Q: The target is Protein NrdI from Bacillales, and the binder is a nanobody. What are the two sequences, and where do the structures and outcomes come from?

A: Every structure and every outcome here is a computer model's prediction; no assay has measured any of it.

Target sequence: MFIVFDSKTGNVRRFVQKLGLPEHNLIELKAGLKVYEPFILLTYTTGMGQVPQTTLDFLKANHTNLYAVVSSGNKNWGQNFALSANKISNMYGVPILHKFEMSGMPEDVEIVRERVQNISYETHRIKQRSDTA

Starting nanobody, with both chains numbered sequentially from their first residue: QVQLVESGGGLVQAGASLRLSCAASGSIDTLSFGVFGWYRQAPGKQRELVAAIFTGGRFTNYADSVKGRFTISRDRAKNMVYLQMNSLKPEDTAVYYCNFVDLYARGLKESWGQGTQVTVSS

Here is the predicted structure of the unmutated complex.
């Protein structure tokens, strides 16, 4: 399962590094990136609960392969905490795997790692079951 | 805890259509991230995957034997999953089971319905 991540201050990048996933599955978002395989998006929240423009532009071209979203945020924003995940979920009908503060606590990393692995395992099982039928 | 109840099975002639329904109940969080599946089992055979859909509704998978004839779909608001079965053949005769795999849970918890009989006569 590919992880596409968008990071401004390094919080999301540090979180992604803690996941301990193979580096060839990790893709840092850049202008013009096109992803042809299913992916999970990790992004951050800007301003008053906004989706980063770089994330929005990427998803316009790539949302058909989006499985799920994770967002960082700052709990000092109250109702606006990690709202970019909610907005992406509403725009594209995908689940929110998790929200975390800053670069995440060990507990946040474990939850996201397990859920990414669950998607990968079930995707593989379904493909094997359908191929052998 | 997820509960699944299938309906819509019956006896039909070859070439006919049926629509199976699966009513899912459980916590909103659990049902928001997982995989719904339709499986079938004919007498004396192993249970086989027919179709699967991720809760986002955009990622589907089909057994080769049903591609182009069967369509899985989901109504998120009602927590309903459907299997539209067209151009039915006698070899489609089986008990059809609804399945849900919880992707939030540790260990990939699965839930199963009790099944609905589909019989296709020649």
């Amino acid at each position: 399962m590919f992880i596409v991540f968008d990071s401004k201050t390094g919080n999301v990048r540090r979180f992604v590094q803690k996941l301990g996933l193979p580096e060839h599955n990790l893709i840092e978002l850049k202008a013009g990136l096109k992803v042809y395989e299913p992916f999970i998006l990790l992004t951050y929240t800007t301003g008053m609960g906004q989706v980063p423009q770089t994330t929005l532009d990427f998803l316009k071209a790539n949302h058909t392969n989006l499985y799920a979203v994770v967002s960082s945020g700052n709990k000092n924003w109250g109702q606006n905490f990690a709202l970019s995940a909610n907005k992406i979920s509403n725009m594209y009908g995908v689940p929110i795997l998790h929200k975390f503060e800053m670069s995440g606590m060990p507990e946040d990393v474990e939850i996201v790692r397990e859920r990414v692995q669950n998607i990968s395992y079930e995707t593989h099982r379904i493909k094997q079951r359908s191929d052998t039928a | 805890q997820v509960q699944l109840v299938e309906s819509g099975g019956g006896l039909v002639q070859a070439g006919a259509s049926l629509r199976l329904s699966c009513a899912a109940s459980g916590s909103i969080d659990t049902l928001s991230f997982g995989v719904f599946g339709w499986y079938r089992q004919a007498p004396g055979k192993q249970r086989e995957l027919v179709a699967a859909i991720f809760t986002g509704g955009r990622f589907t998978n089909y057994a080769d034997s049903v591609k182009g004839r069967f369509t899985i779909s989901r109504d998120r608001a009602k927590n309903m999953v459907y299997l539209q079965m067209n151009s039915l053949k006698p070899e489609d005769t089986a008990v059809y089971y609804c399945n849900f795999v919880d992707l939030y849970a540790r260990g990939l918890k699965e839930s199963w319905g009790q099944g609905t009989q589909v019989t296709v006569s020649s």

Q: That starting design is the baseline. Take a mutant with two mutations in CDR3, L103I and L108A. How does it do?

A: It is a predicted loss, so the baseline stays. Leu103 lies against the target's Asn118, Ile119 and Glu122, and Ile103 gives up Glu122. Leu108 touches Asn118 and Tyr121, and Ala108 keeps only Asn118. The backbone hydrogen bond from position 103 to Asn118 survives. Alanine is smaller and probably covers less of the target, though the two mutations are not separated.

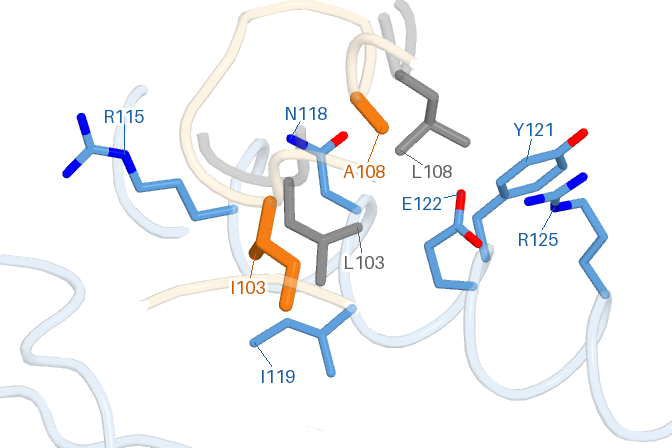
L103I and L108A, with the old side chains in gray, the new ones in orange and target residues including Asn118, Ile119, Tyr121 and Glu122 in blue. Dashes in these pictures mark polar contacts in a single prediction; some don't hold up in repeat predictions, and the text doesn't count them.

Q: From the same baseline, what about F59P in CDR2 together with L103S in CDR3?

A: Predicted binding is much weaker, and neither mutation is kept. Phe59 rests on the target's Asn65, Leu66 and Tyr67; Pro59 has no lasting contact with the target. Ser103 keeps its backbone hydrogen bond to Asn118 but touches only Ile119 with its side chain. Both changes remove nonpolar surface, which is a likely reason for the loss, but the mutant cannot say which matters more.

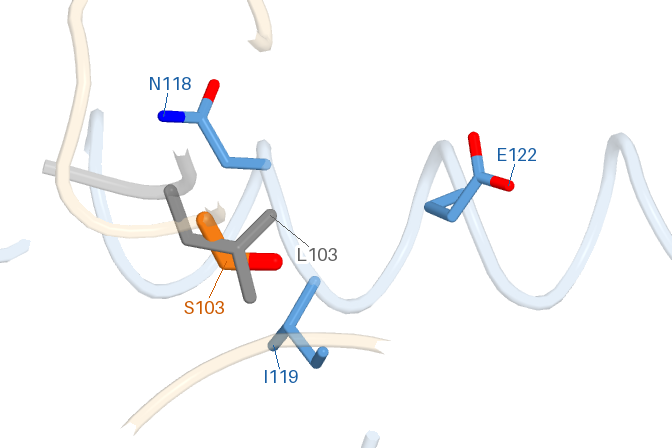
L103S beside the target's Asn118, Ile119 and Glu122.

Q: Now R58N in CDR2 and Y104W in CDR3, again on the starting design?

A: This mutant is a predicted gain, and it becomes the baseline with both mutations. The contacts pull in opposite directions. Arg58 hydrogen-bonds to His63 and to the backbones of His63 and Tyr92, while Asn58 merely sits near Thr64. At position 104, the tyrosine's hydrogen bond to the backbone of Ile96 goes, but Trp104 packs against Pro95 and Leu97 as well as Arg115. The larger aromatic surface of tryptophan may outweigh the lost polar contacts.

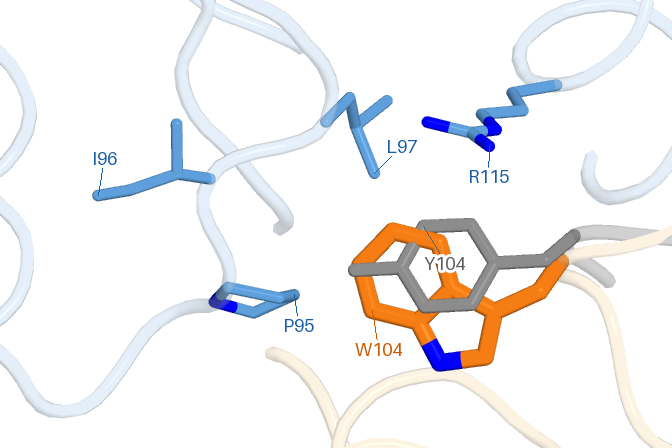
Y104W beside the target's Pro95, Ile96, Leu97 and Arg115.

Q: With Asn58 and Trp104 now in the baseline, how do F54V in CDR2 and L103V in CDR3 fare?

A: Predicted binding drops sharply, so the baseline is unchanged. Phe54 spans Tyr67, Ile119, Thr123 and Ile126 on the target; the smaller Val54 reaches only Tyr67. Val103 keeps every contact that Leu103 has, including the backbone hydrogen bond to Asn118. Trp104 also loses Pro95. The lost contacts cluster at position 54, but the mutations come together, so position 103 is not cleared.

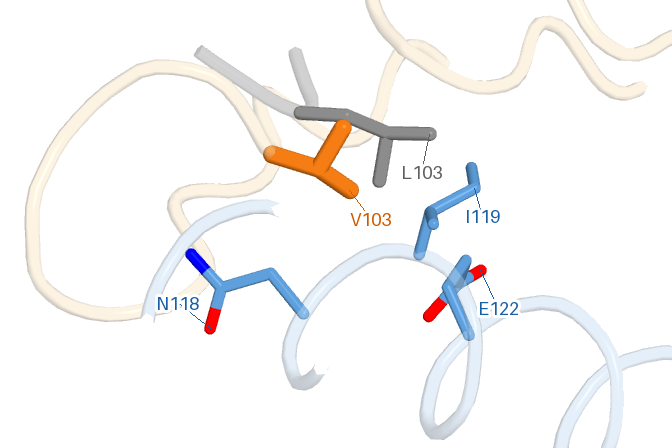
L103V beside the target's Asn118, Ile119 and Glu122.

Q: What does the model make of F33M in CDR1 with E110L in CDR3?

A: A predicted loss; both are dropped. Met33 holds on to Pro95, Leu97 and Arg115 but lets go of Ile119. Glu110 forms a salt bridge with the target's Arg125, and Leu110 has no steady partner there. Leucine carries no charge to pair with that arginine, which may be part of the cost. Framework contacts shift too: Tyr39 loses its hydrogen bond to Arg129.

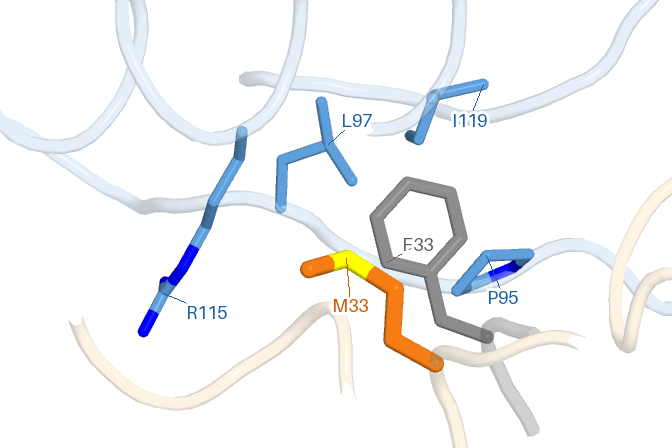
F33M beside the target's Pro95, Leu97, Arg115 and Ile119.

Q: Two conservative swaps next: F59Y in CDR2 and L108I in CDR3. Does the baseline change?

A: No, predicted binding is weaker. Tyr59 still touches the target's Tyr67 but no longer Pro38. Ile108 keeps both of its neighbors, Asn118 and Tyr121, and Trp104 loses Pro95. Tyrosine's added hydroxyl makes position 59 more polar without any new hydrogen bond appearing, which may not help. Otherwise the contacts say little about the loss.

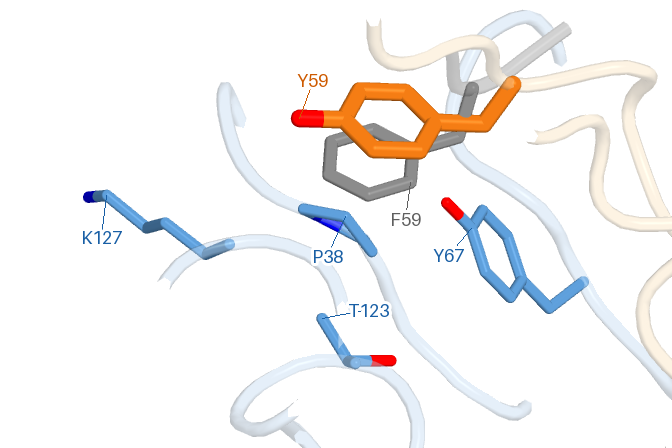
F59Y beside the target's Pro38, Tyr67, Thr123 and Lys127.

Q: And F36M in CDR1 paired with W104Y, which puts tyrosine back in CDR3?

A: The predicted loss is large, and Trp104 stays in the baseline. Tyr104 recovers its hydrogen bond to the backbone of Ile96 and still packs on Leu97 and Arg115, but it gives up Pro95. Position 36 has no steady target contact with either side chain. The result agrees with the earlier gain from tryptophan, whose broader aromatic face seems to suit this spot. Still, F36M could contribute in ways the contacts don't show.

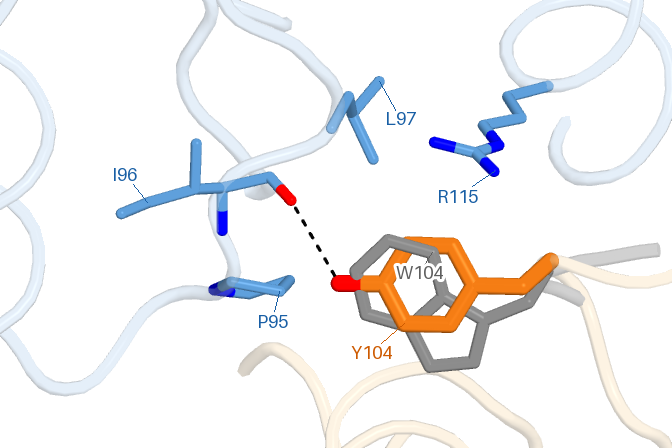
W104Y beside the target's Pro95, Ile96, Leu97 and Arg115.

Q: Consider neighbors in CDR1: S32N and F33L. What is the outcome?

A: Predicted binding is stronger, and both mutations join the baseline. Direct contacts hardly move: Leu33 covers the same Pro95, Leu97, Arg115 and Ile119 as Phe33, and residue 32 only grazes Pro95 before and after. Elsewhere, Asn58 gains a hydrogen bond to the backbone of Thr64, while Val35 loses Ile126. Leucine is evidently nonpolar enough to hold the same patch, but the contacts do not explain why the mutant improves.

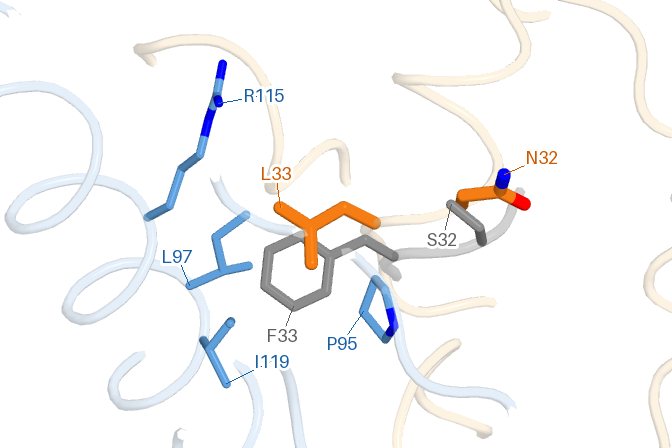
F33L and S32N beside the target's Pro95, Leu97, Arg115 and Ile119.

Q: The baseline now has Asn32, Leu33, Asn58 and Trp104. What do N32F in CDR1 and N58T in CDR2 do to it?

A: They bring a predicted loss, so both asparagines remain. Phe32 still only skims Pro95, and Thr58 keeps the hydrogen bond to the backbone of Thr64. With the listed contacts intact, nothing in them accounts for the drop.

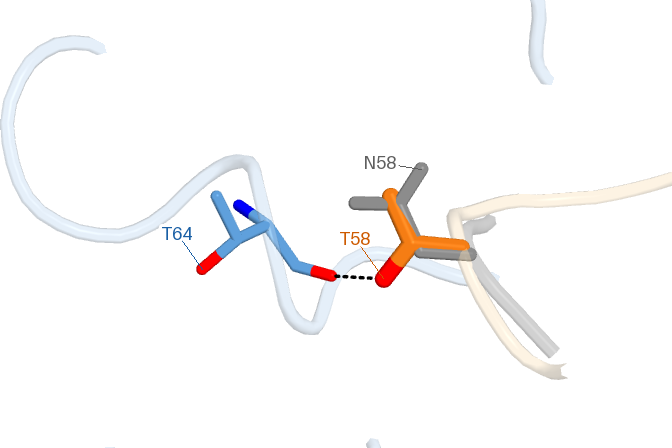
N58T beside the target's Thr64.

Q: How about F59S with N61I, both in CDR2?

A: Predicted binding is weaker, and the baseline holds. Ser59 forms a hydrogen bond with Tyr67 and still touches it, but abandons Thr123 and Ile126. Ile61 keeps Ile126 and adds Lys127, yet loses the hydrogen bond that Asn61 makes to Ser130. Asn58 also loses its bond to the backbone of Thr64. New polar contacts appear elsewhere, including a salt bridge from Glu110 to Arg125, without rescuing the prediction. Trading a large aromatic for a small polar residue at 59 is a plausible cost, though not an isolated one.

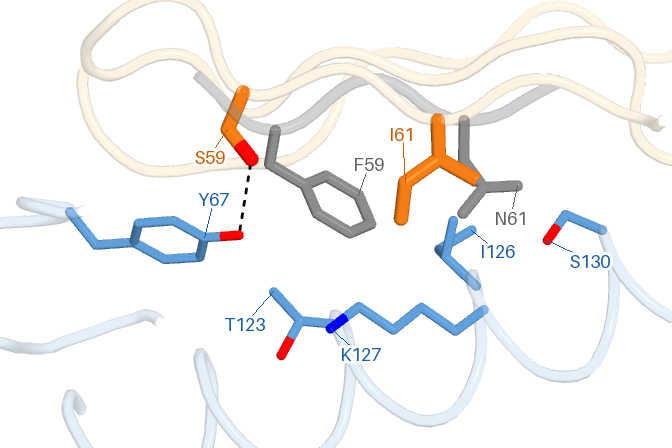
F59S and N61I beside the target's Tyr67, Thr123, Ile126, Lys127 and Ser130.

Q: What if N32D in CDR1 is combined with G56S in CDR2?

A: That is another predicted loss. Ser56 actually gains contacts, with a hydrogen bond to the backbone of Tyr67 and packing on Tyr67 and Pro95. Asp32 stays at the edge of Pro95, where its negative charge finds no recorded partner. Meanwhile Leu33 loses Arg115, Phe54 loses Ile119, and Asn58 loses its hydrogen bond to Thr64's backbone. Those losses may outweigh what Ser56 adds.

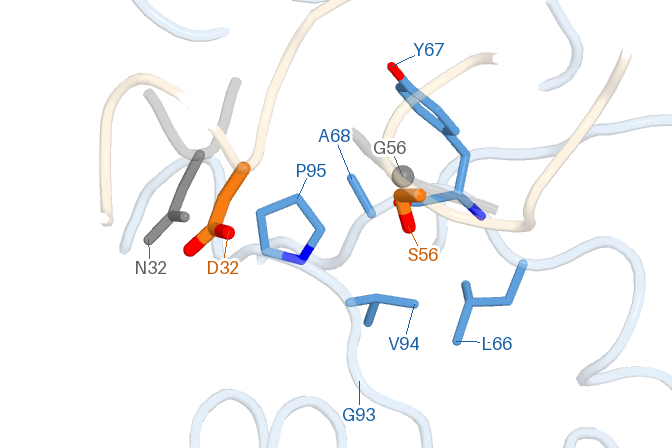
G56S and N32D beside target residues including Tyr67, Gly93, Val94 and Pro95.

Q: Next, F54N in CDR2 and R106P in CDR3, on the same baseline?

A: A predicted gain, and both are carried forward. On local contacts alone this is surprising. Asn54 keeps Tyr67 but loses Ile119, and Pro106 still touches Glu114 but cannot form the salt bridge that Arg106 makes with it. Other residues pick up contacts: Asn32 hydrogen-bonds to the backbone of Ile96, Asn58 to that of Leu66, and Val35 packs on Ile126. These may compensate, but which mutation brings them about is unknown.

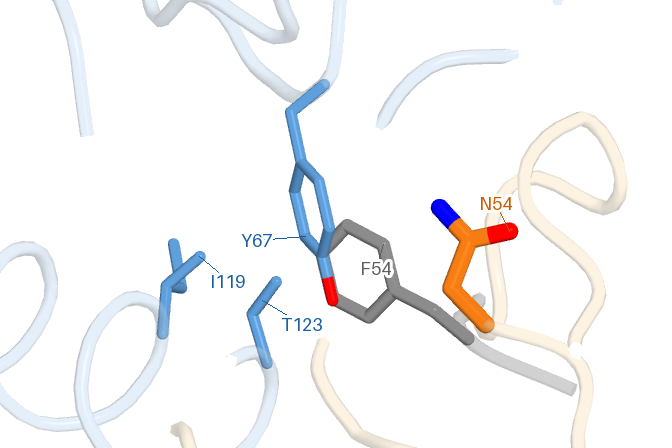
F54N beside the target's Tyr67, Ile119 and Thr123.

Q: With Asn54 and Pro106 added to the baseline, what follows from L33Y in CDR1 and E110L in CDR3?

A: Predicted binding falls steeply, and neither is kept. Tyr33 touches the same four residues as Leu33, namely Pro95, Leu97, Arg115 and Ile119. Leu110 again lacks the salt bridge to Arg125, and losing that charge pair is a reasonable suspect. But Asn32's hydrogen bond to Ile96's backbone and Val35's contact with Ile126 vanish too, and tyrosine's extra bulk and polarity may also matter.

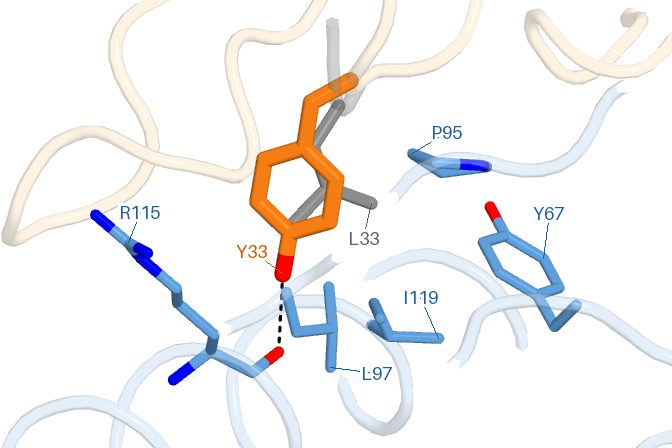
L33Y beside the target's Tyr67, Pro95, Leu97, Arg115 and Ile119.

Q: Does restoring phenylalanine with N54F in CDR2, alongside V101R in CDR3, change the picture?

A: It gives a predicted loss, so Asn54 and Val101 stay. Phe54 regains Ile119 and Thr123 in addition to Tyr67. Arg101 forms a salt bridge with Glu122 but also lies close to Arg125, and that repulsion between like charges may offset the new pair. Asn32 again loses its hydrogen bond to the backbone of Ile96. More contacts at both mutated positions do not yield a better prediction.

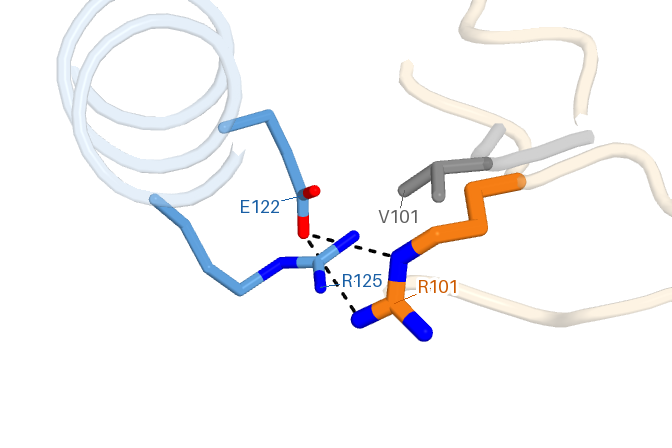
V101R beside the target's Glu122 and Arg125.

Q: What about A52G and N61R, both in CDR2?

A: Predicted binding is weaker, and the baseline stands. Ala52 packs on Ile126, whereas Gly52, with no side chain to offer, makes no steady contact. Arg61 still touches Ile126. The wider change is at framework Leu49, which loses Ile126, Arg129 and Ser130. The missing nonpolar contact around Ile126 may contribute, with the share of each mutation unresolved.

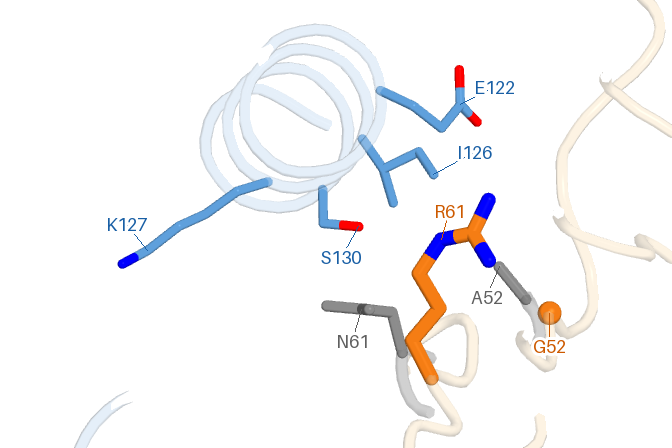
N61R and A52G beside the target's Glu122, Ile126, Lys127 and Ser130.

Q: And N61Y in CDR2 with A105L in CDR3?

A: Predicted binding is essentially unchanged, so the baseline is not replaced. Tyr61 keeps Ile126 and adds Lys127. Leu105 keeps the hydrogen bond to Asn118, as might be expected when the bond comes from the binder's backbone rather than its side chain. The extra contact brings no visible benefit.

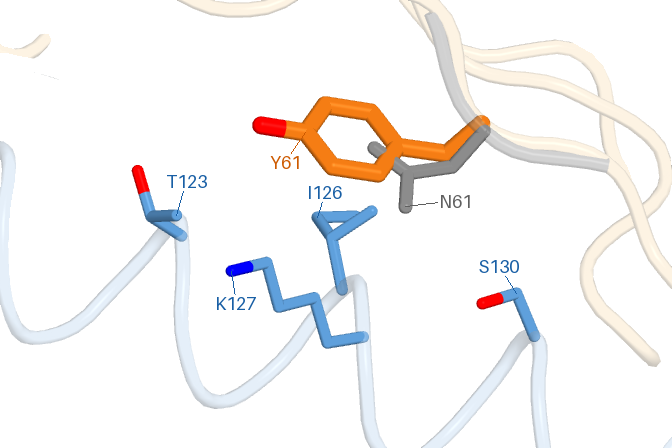
N61Y beside the target's Thr123, Ile126, Lys127 and Ser130.

Q: Which design is best overall, and how does it compare with the start?

A: It is the baseline carrying S32N, F33L, F54N, R58N, Y104W and R106P. Its predicted binding is far stronger than the starting design's, and the model is confident of the interface.

Best design: QVQLVESGGGLVQAGASLRLSCAASGSIDTLNLGVFGWYRQAPGKQRELVAAINTGGNFTNYADSVKGRFTISRDRAKNMVYLQMNSLKPEDTAVYYCNFVDLWAPGLKESWGQGTQVTVSS

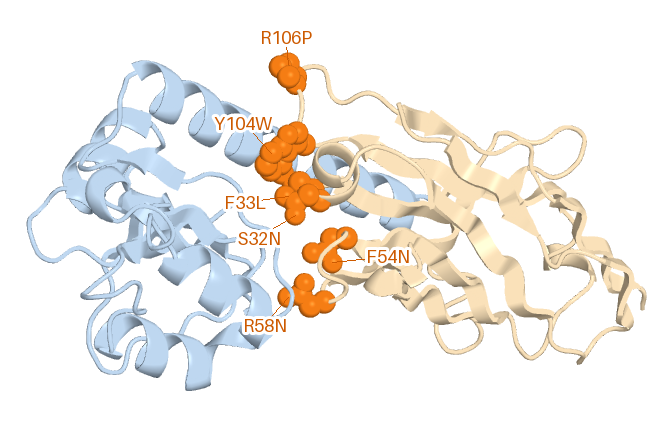
The whole final complex, with the target in pale blue, the binder in pale orange and the side chains that differ from the start as orange spheres.

Q: What, then, does this target want from a binder?

A: The predictions favor a mostly nonpolar core. Trp104 and Leu33 cover Pro95, Leu97 and Arg115. Tryptophan beats tyrosine at 104 in both directions, though always with a second mutation present. At 33, leucine is retained, while mutants with methionine or tyrosine lose.

Leu103 and Leu108 suit the patch around Asn118, Ile119 and Tyr121; every replacement tried there sits in a weaker mutant. Phe59 is similar: proline, tyrosine and serine all accompany losses, which favors a large, fully nonpolar aromatic against Tyr67.

Around that core, small polar side chains do well. Asn32 and Asn58 can hydrogen-bond to the target's backbone, and their tested replacements come with losses. Asn54 is favored over phenylalanine, yet valine at 54 appears in a much weaker mutant, so size alone is no guide there. Position 61 accepts asparagine or tyrosine about equally, while isoleucine and arginine accompany losses.

Keep Glu110 opposite Arg125: both mutants with leucine there lose, although position 33 changes each time. Be wary of adding positive charge near Arg125, as with Arg101. A salt bridge is not always essential, since Pro106 replaces one in a mutant that gains. Above all, avoid judging a mutation by its contact list alone, because several mutants add contacts and are still predicted to bind less well.